An arginine projected from a helix of the target, a bacterial antitoxin, alongside a second arginine and a cluster of aromatic side chains. It marked one end of a long site that continued across a basic patch to a helix bearing both nonpolar and charged residues. Every structure and every statement about binding here came from computational prediction, not from measurement.

Target sequence: MRDFDDYGLKMCRFQAELFLQSKERTTCSSPIFLRRFMYSAVAKRMDREGFLFEMITQEEVMHEIICEFGESDYGKEKYSEEELYWMGYLYRYWCYTRQIGSKNLYRILKPAELRKVYYPYHSLDPAQAIERIIEAKNLSEEDYIQRGVELLREMRKSRS

Starting sequence of the 83-residue minibinder: PTNQEKLELELERLDLQMNRRLMPVARTVLAQTKAALARAGGDPDAPEFQRAFDRILDVAFPQMDVIEAEYARKMRAARRKYS

Structure prediction before any mutation:
Amino acid sequence: MRDFDDYGLKMCRFQAELFLQSKERTTCSSPIFLRRFMYSAVAKRMDREGFLFEMITQEEVMHEIICEFGESDYGKEKYSEEELYWMGYLYRYWCYTRQIGSKNLYRILKPAELRKVYYPYHSLDPAQAIERIIEAKNLSEEDYIQRGVELLREMRKSRS
Amino acid sequence: PTNQEKLELELERLDLQMNRRLMPVARTVLAQTKAALARAGGDPDAPEFQRAFDRILDVAFPQMDVIEAEYARKMRAARRKYS
Repeated sequence: MRDFDDYGLKMCRFQAELFLQSKERTTCSSPIFLRRFMYSAVAKRMDREGFLFEMITQEEVMHEIICEFGESDYGKEKYSEEELYWMGYLYRYWCYTRQIGSKNLYRILKPAELRKVYYPYHSLDPAQAIERIIEAKNLSEEDYIQRGVELLREMRKSRS
Repeated sequence: PTNQEKLELELERLDLQMNRRLMPVARTVLAQTKAALARAGGDPDAPEFQRAFDRILDVAFPQMDVIEAEYARKMRAARRKYS
């Protein structure tokens, strides 16, 4: 577990604001935007240490996603700004403090599942909300084994 | 839905399936590594542990390669289908 610090706070606010702005600034549904983001190259860069959030705006991130996946106006469902802000914050907090990648986190907890617990959990401390989600959805083993898959991929690359 | 949306959904489905196929491999490696570490007295730097760990990886990496190659083919087919 990585301690939450000022850099982590700024990263969480950056992703929270990105998700919030996607409501009005993207043409596709929130489920599509959130899937695209969690699978995106920019999210992968945000997962790594040293991401320079001052060097890029939320608008530029949304543009990179369009470049990566293409234009989309499919789907009609938009989550509320409050839900989107909280989901962005919580996903980044989870990635940052538990050192899991965005794509891997999507694989174990999809946006629709996270959204369902907004009302009971949005006022909790993020660490407490995450612990409750892991416990309620029995994610501890899946998270641990998912990390094992990624570690094996890294070791395979370094082993010539 | 458009071909782009169909493709994105299929690629997601394939990615999730591939990941679920890789997880048992990782679970097996974890169990084997714990056993090897215990036999080495809990010392990860012991030569006997290092050799056992190398053998564990020698089995696991080809299994992962086979799974990943299967899904790479399926993803290429999906991209052709919805191009």

Helix 1 of the binder ran from that arginine, target R35, past R107 to the region of V149, while helix 2 faced the target between L152 and R159. Below, mutated positions belong to the binder and their contact partners to the target. Each trial was made on the running best, initially the starting design.

Trial 1 changed E to G at position 5 and E to M at position 12, both in helix 1. E5 had hydrogen-bonded to S72 and rested on Y74; E12 had lain against R35 and hydrogen-bonded to Y106. Relative to the running best, the mutations weakened the predicted interaction. G5 held no lasting contact, and M12 met R35, Y39 and F69 but left Y106. Either lost hydrogen bond could have contributed.

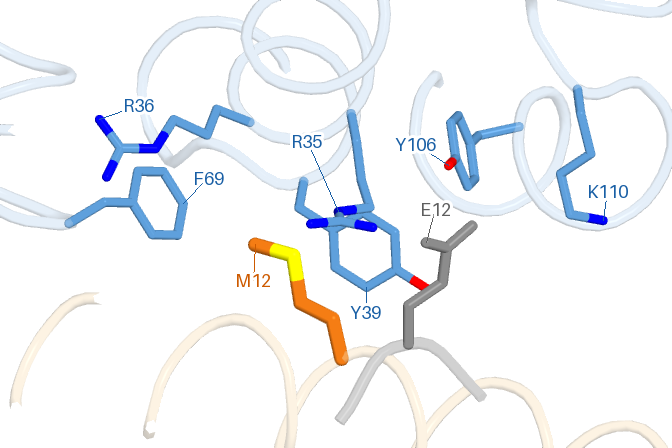
E to M at position 12 near target R35, Y39, F69 and Y106, with the old side chain gray, the new one orange and target residues blue. Dashes in these pictures mark polar contacts in a single prediction; the text follows the consensus of the predictions, so the two can differ.

Trial 2 changed M to L at position 23 in helix 1 and L to I at position 57 in helix 2. M23 had packed against E142 and I145, while L57 had only grazed L152, M155 and R159. According to the prediction, this variant bound far worse than the running best. L23 exchanged E142 for Q146, I57 leaned on R159, and binder D54 lost its salt bridge to R159. These modest shifts did not readily explain so large a drop.

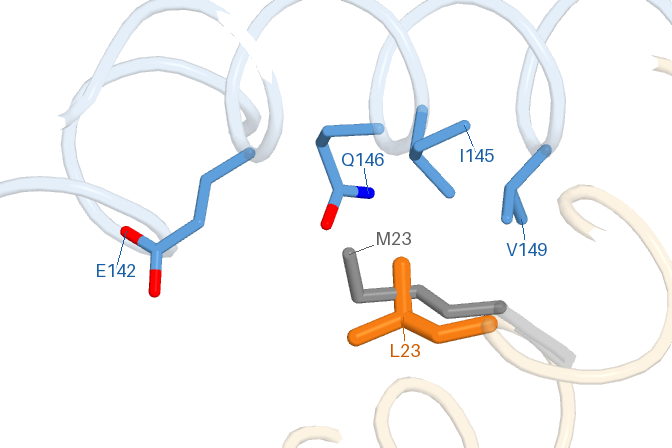
M to L at position 23, with target E142, I145, Q146 and V149.

Trial 3 changed E to D at position 5, L to F at position 9 and P to A at position 62. E5 had engaged S72 and Y74, L9 in helix 1 had brushed R35, and P62 in helix 2 had no stable partner. Predicted affinity was raised, and all three mutations were carried forward. D5 kept the glutamate's contacts, F9 settled against I32, R35 and Y74, and A62 remained free of the target. The larger ring may have filled space and the alanine steadied its helix, but their effects were not separated.

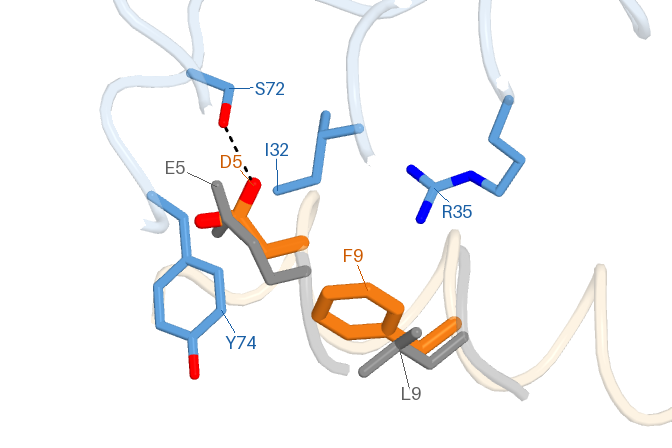
E to D at position 5 and L to F at position 9, with target I32, R35, S72 and Y74.

Trial 4 changed D to S at position 15 in helix 1, where the aspartate had hydrogen-bonded to Y39 and formed a salt bridge with R107. The mutation made the modelled interaction much weaker. S15 hydrogen-bonded to R107 but lost Y39, suggesting that a short, neutral hydroxyl could not replace a carboxylate in this basic patch.

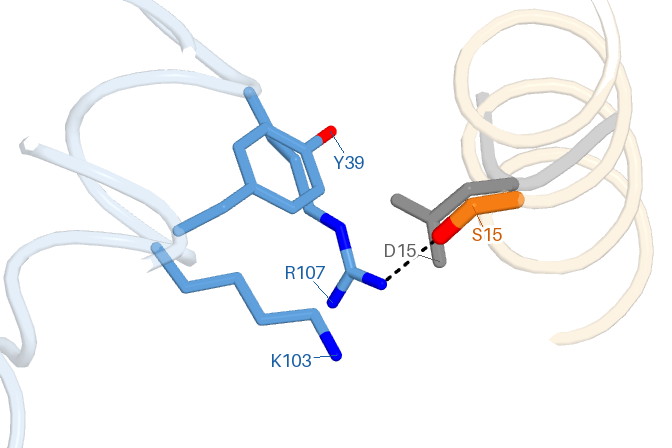
D to S at position 15, with target Y39, K103 and R107.

Trial 5 changed E to K at position 8 in helix 1. E8 had formed salt bridges with R35 and R36 and rested against F69. The variant was predicted to bind far worse than the running best. K8 could not be placed reliably, so its contacts were unknown, although repulsion by the arginines was a plausible cause.

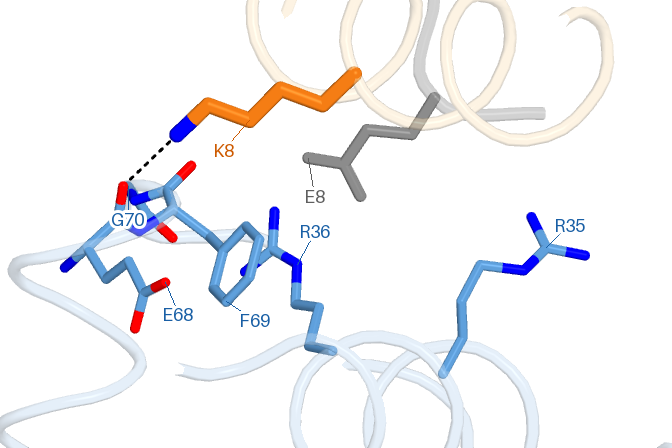
E to K at position 8, with target R35, R36 and F69.

Trial 6 changed F to Y at position 9, E to K at position 12 and L to F at position 16. The original residues had touched I32, R35 and Y74; R35 and Y106; and R107 and K110, respectively. Computed affinity was sharply lowered. None of the new side chains held a contact, and binder P1, Q4 and D5 also lost interactions. The start of helix 1 appeared to loosen, perhaps partly because K12 brought positive charge toward R35.

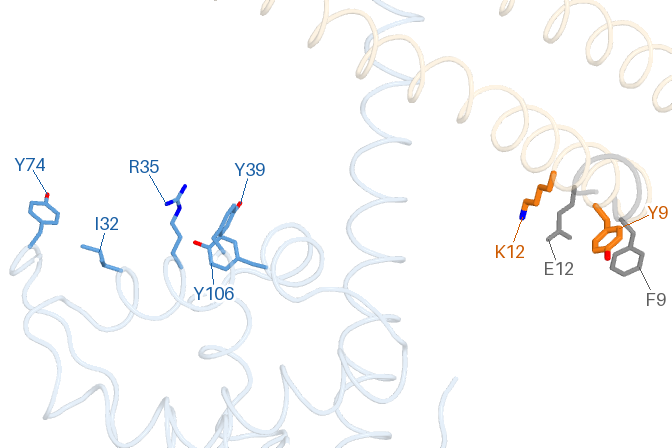
E to K at position 12 and F to Y at position 9, with target I32, R35, Y74 and Y106.

Trial 7 changed E to D at position 8, L to W at position 22 and M to E at position 64. E8 had bridged R35 and R36, L22 in helix 1 had covered V149, and M64 in helix 2 had packed against L152 and R153. Together the mutations greatly weakened the predicted interaction. D8 retained only R36, W22 stayed on V149, and E64 shifted to R156. The shorter acid and the lost nonpolar cover on L152 were both possible causes.

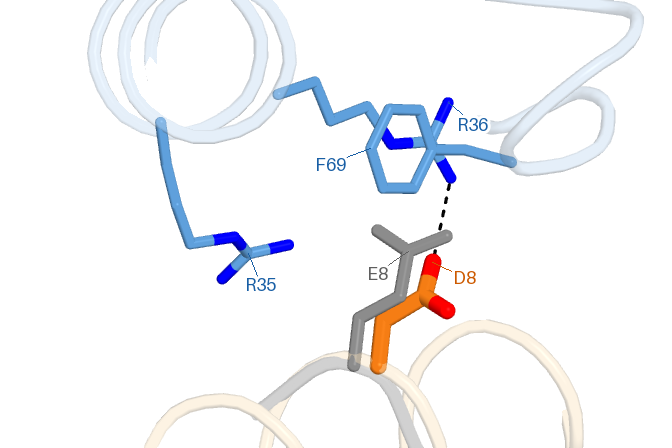
E to D at position 8, with target R35, R36 and F69.

Trial 8 changed D to N at position 65 in helix 2, where the aspartate had formed a salt bridge with R156. According to the prediction, the variant bound better, and it became the running best. N65 hydrogen-bonded to the same arginine. Charge here may have been dispensable because binder E68 also paired with R156, though the contacts did not explain the gain itself.

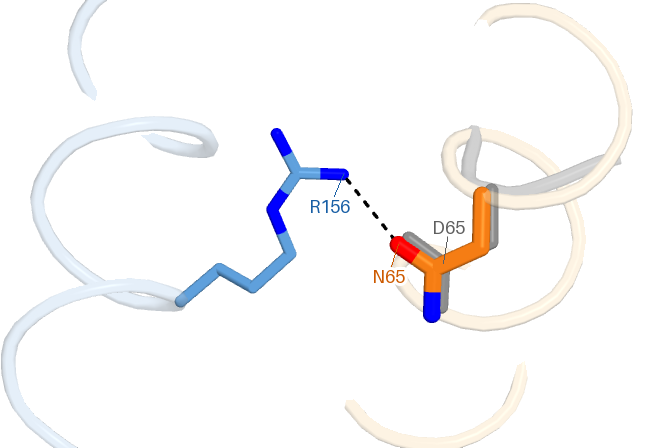
D to N at position 65, with target R156.

Trial 9 changed E to R at position 12. In the running best, E12 had paired with R35 and hydrogen-bonded to Y106. Predicted affinity was greatly lowered. R12 lay against R35 and Y39 and abandoned Y106, so the likely costs were neighbouring positive charges and a missing hydrogen-bond acceptor.

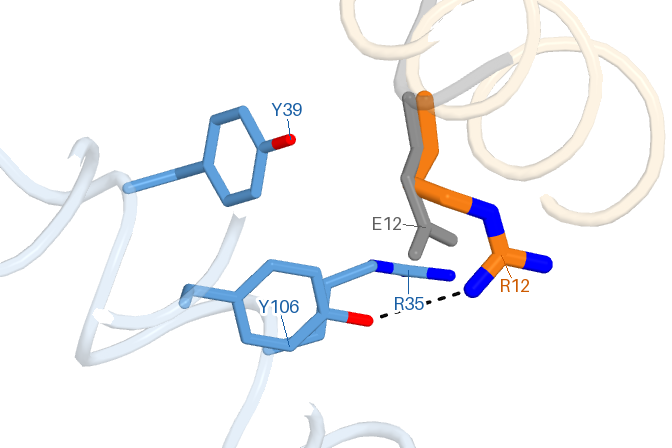
E to R at position 12, with target R35, Y39 and Y106.

Trial 10 changed P to A at position 24 in helix 1 and V to A at position 66 in helix 2. Neither residue had contacted the target consistently. The mutations strengthened the modelled interaction, and both were kept. The alanines also stayed off the target, but binder M23 now reached V149. Alanine suits a helix better than proline or valine does, so the benefit may have come through the binder's fold.

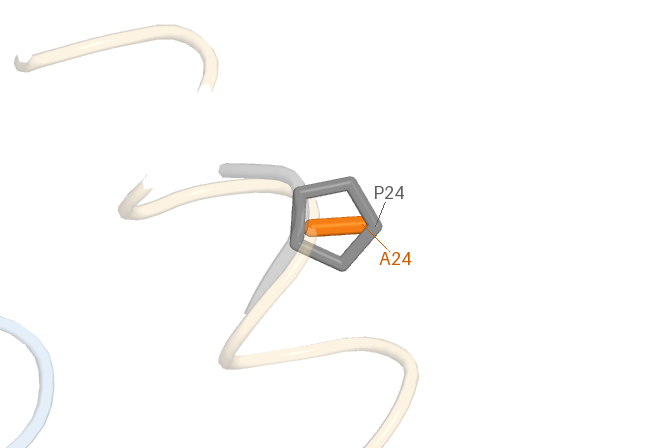
P to A at position 24, with no target residue close enough to be drawn.

Trial 11 changed D to T at position 15 and D to N at position 58. D15 had held Y39 and R107, and D58 in helix 2 had formed a salt bridge with R159. The variant was predicted to bind far worse than the running best. T15 only skimmed its former partners, and N58 had none. Given the serine result, losing the acid at position 15 could have sufficed, leaving the importance of D58 unresolved.

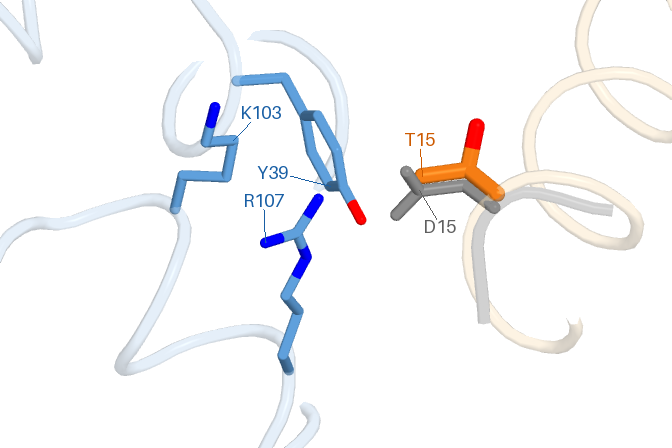
D to T at position 15, with target Y39, K103 and R107.

Trial 12 changed M to H at position 23, where methionine had packed against E142, I145 and V149. Computed affinity was neither appreciably raised nor lowered, and methionine was retained. H23 lay against I145 and hydrogen-bonded to Q146, which may have offset the packing it gave up.

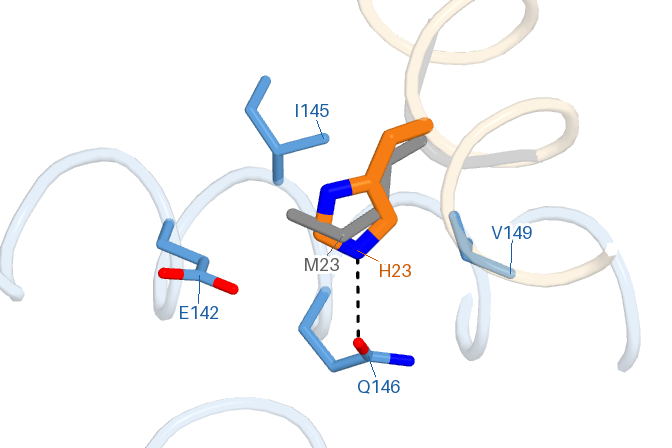
M to H at position 23, with target E142, I145, Q146 and V149.

Trial 13 changed N to T at position 19 and R to K at position 27, both in helix 1. N19 had rested on R107 and hydrogen-bonded to Q146; R27 had paired with E141 and touched I145. The mutations left the predicted interaction about as strong as before and were not adopted. T19 moved its hydrogen bond to R107 and K27 preserved the arginine's contacts, consistent with an exchange of similar chemistry.

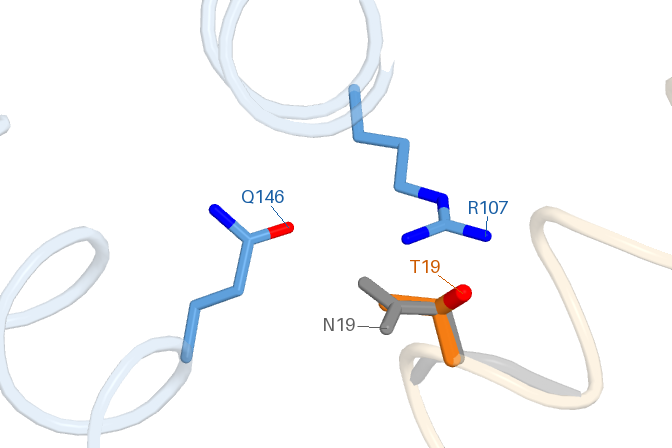
N to T at position 19, with target R107 and Q146.

Trial 14 changed L to A at position 22, L to I at position 57 and M to I at position 64. These residues had covered V149; M155 and R159; and L152 and R153, respectively. According to the prediction, the variant bound worse than the running best. A22 still met V149, but I57 kept only M155, I64 merely grazed R156, and binder V29 lost L152. Thinner packing around L152 was a likely contributor.

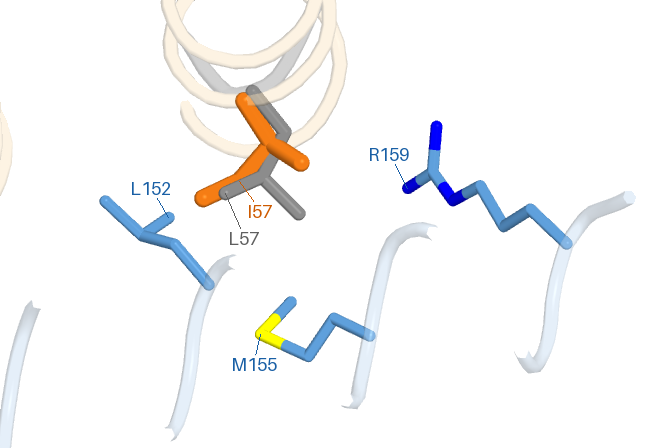
L to I at position 57, with target L152, M155 and R159.

Trial 15 changed E to D at position 12, where glutamate had lain against R35 and hydrogen-bonded to Y106. Predicted affinity was lowered steeply. D12 kept these contacts and added a hydrogen bond to Y39, while binder E8 lost F69. The contacts hardly explained the drop, although a shorter acid may have needed helix 1 to shift. Negative charge alone appeared insufficient.

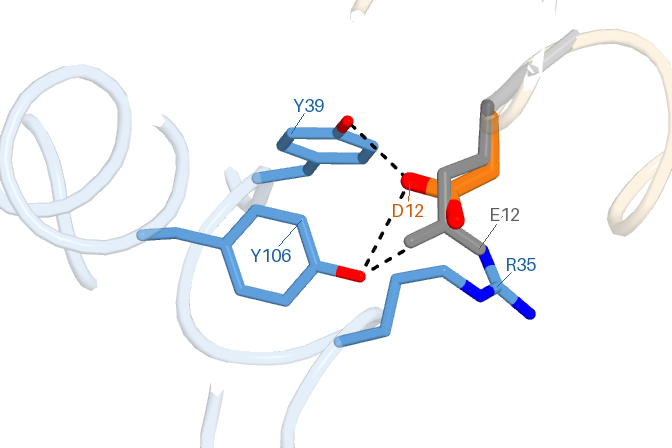
E to D at position 12, with target R35, Y39 and Y106.

Trial 16 changed D to A at position 5 and L to F at position 22. D5 had engaged S72 and Y74, and L22 had covered V149. The mutations made the modelled interaction weaker. A5 kept Y74 but lost the hydrogen bond to S72; F22 spread across V149 and R153, while binder M23 lost V149. The missing bond or crowding by the ring could have been responsible.

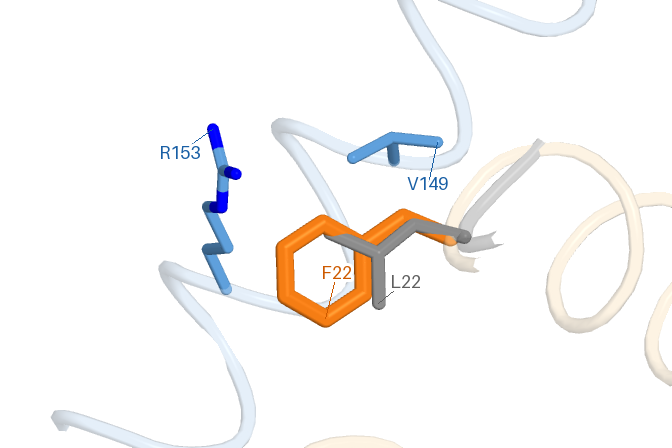
L to F at position 22, with target V149 and R153.

Trial 17 changed L to W at position 16, M to Q at position 23 and D to Y at position 54. L16 had packed against R107 and K110, M23 against E142, I145 and V149, and D54 in helix 2 had paired with R159. The variant was predicted to bind worse than the running best. Q23 kept I145 and V149 and hydrogen-bonded to Q146, whereas W16 and Y54 only brushed K110 and R159, respectively. The poorly seated aromatics seemed the likelier cause.

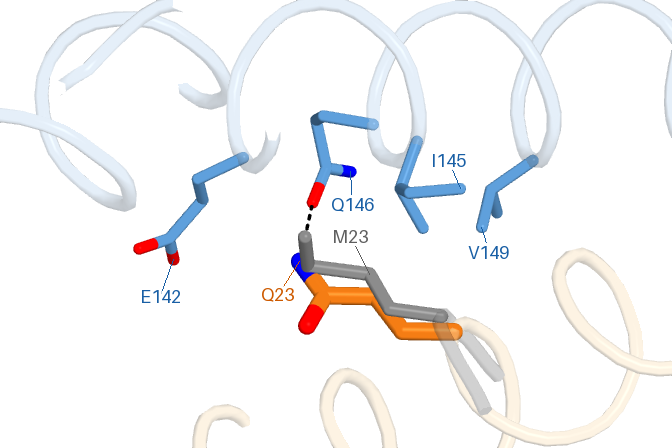
M to Q at position 23, with target E142, I145, Q146 and V149.

Trial 18 changed Q to H at position 4, E to L at position 8 and L to Q at position 57. Q4 in helix 1 had hydrogen-bonded to the F69 backbone, E8 had bridged R35 and R36, and L57 had covered M155 and R159. Computed affinity was greatly lowered. H4 kept the backbone bond and touched G70, and Q57 stayed on M155 and hydrogen-bonded to R159. L8 retained only F69, which made the lost salt bridges the leading suspect.

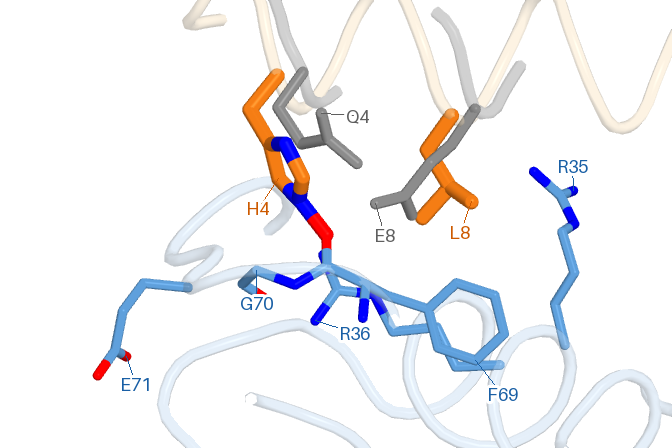
E to L at position 8 and Q to H at position 4, with target R35, R36, F69 and G70.

The overall best design came from trial 10 and carried D5, F9, A24, A62, N65 and A66. Its interface was modelled with confidence, and it was predicted to bind far better than the starting design.

Final sequence: PTNQDKLEFELERLDLQMNRRLMAVARTVLAQTKAALARAGGDPDAPEFQRAFDRILDVAFAQMNAIEAEYARKMRAARRKYS

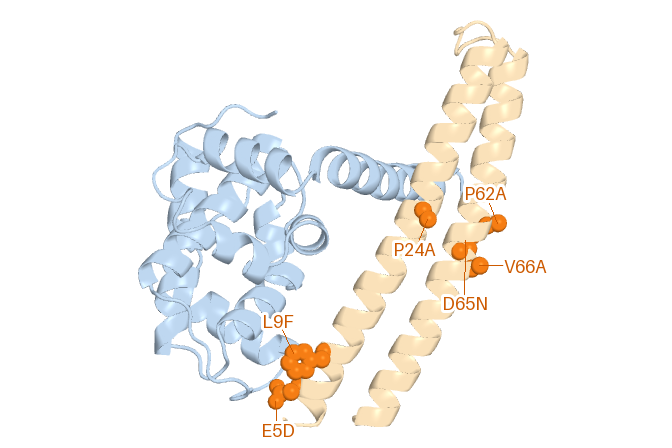
The final complex, with the target pale blue, the binder pale orange and side chains that differ from the start as orange spheres.

Above all, the predictions favored acids on binder helix 1: E8 facing target R35 and R36, E12 between R35 and Y106, and D15 against Y39 and R107. Every variant that replaced one of these fared worse, and at position 12 length mattered as well as charge. Evidence from combined mutations also favored a hydrogen-bond acceptor at position 5 for target S72, phenylalanine at 9 against I32 and Y74, leucine at 16, 22 and 57, and methionine at 64 over L152. Binder F61 spanned target L152 to R159 but was never varied.

The predictions tolerated histidine at position 23 and the pairing of threonine at 19 with lysine at 27. They preferred a neutral amide at 65 beside target R156, and designs with alanine in place of helical prolines and valine away from the interface. They disfavored positive charge near target R35, shortened or neutral replacements for the central acids, and combinations that placed bulky aromatics at binder positions 16 or 22.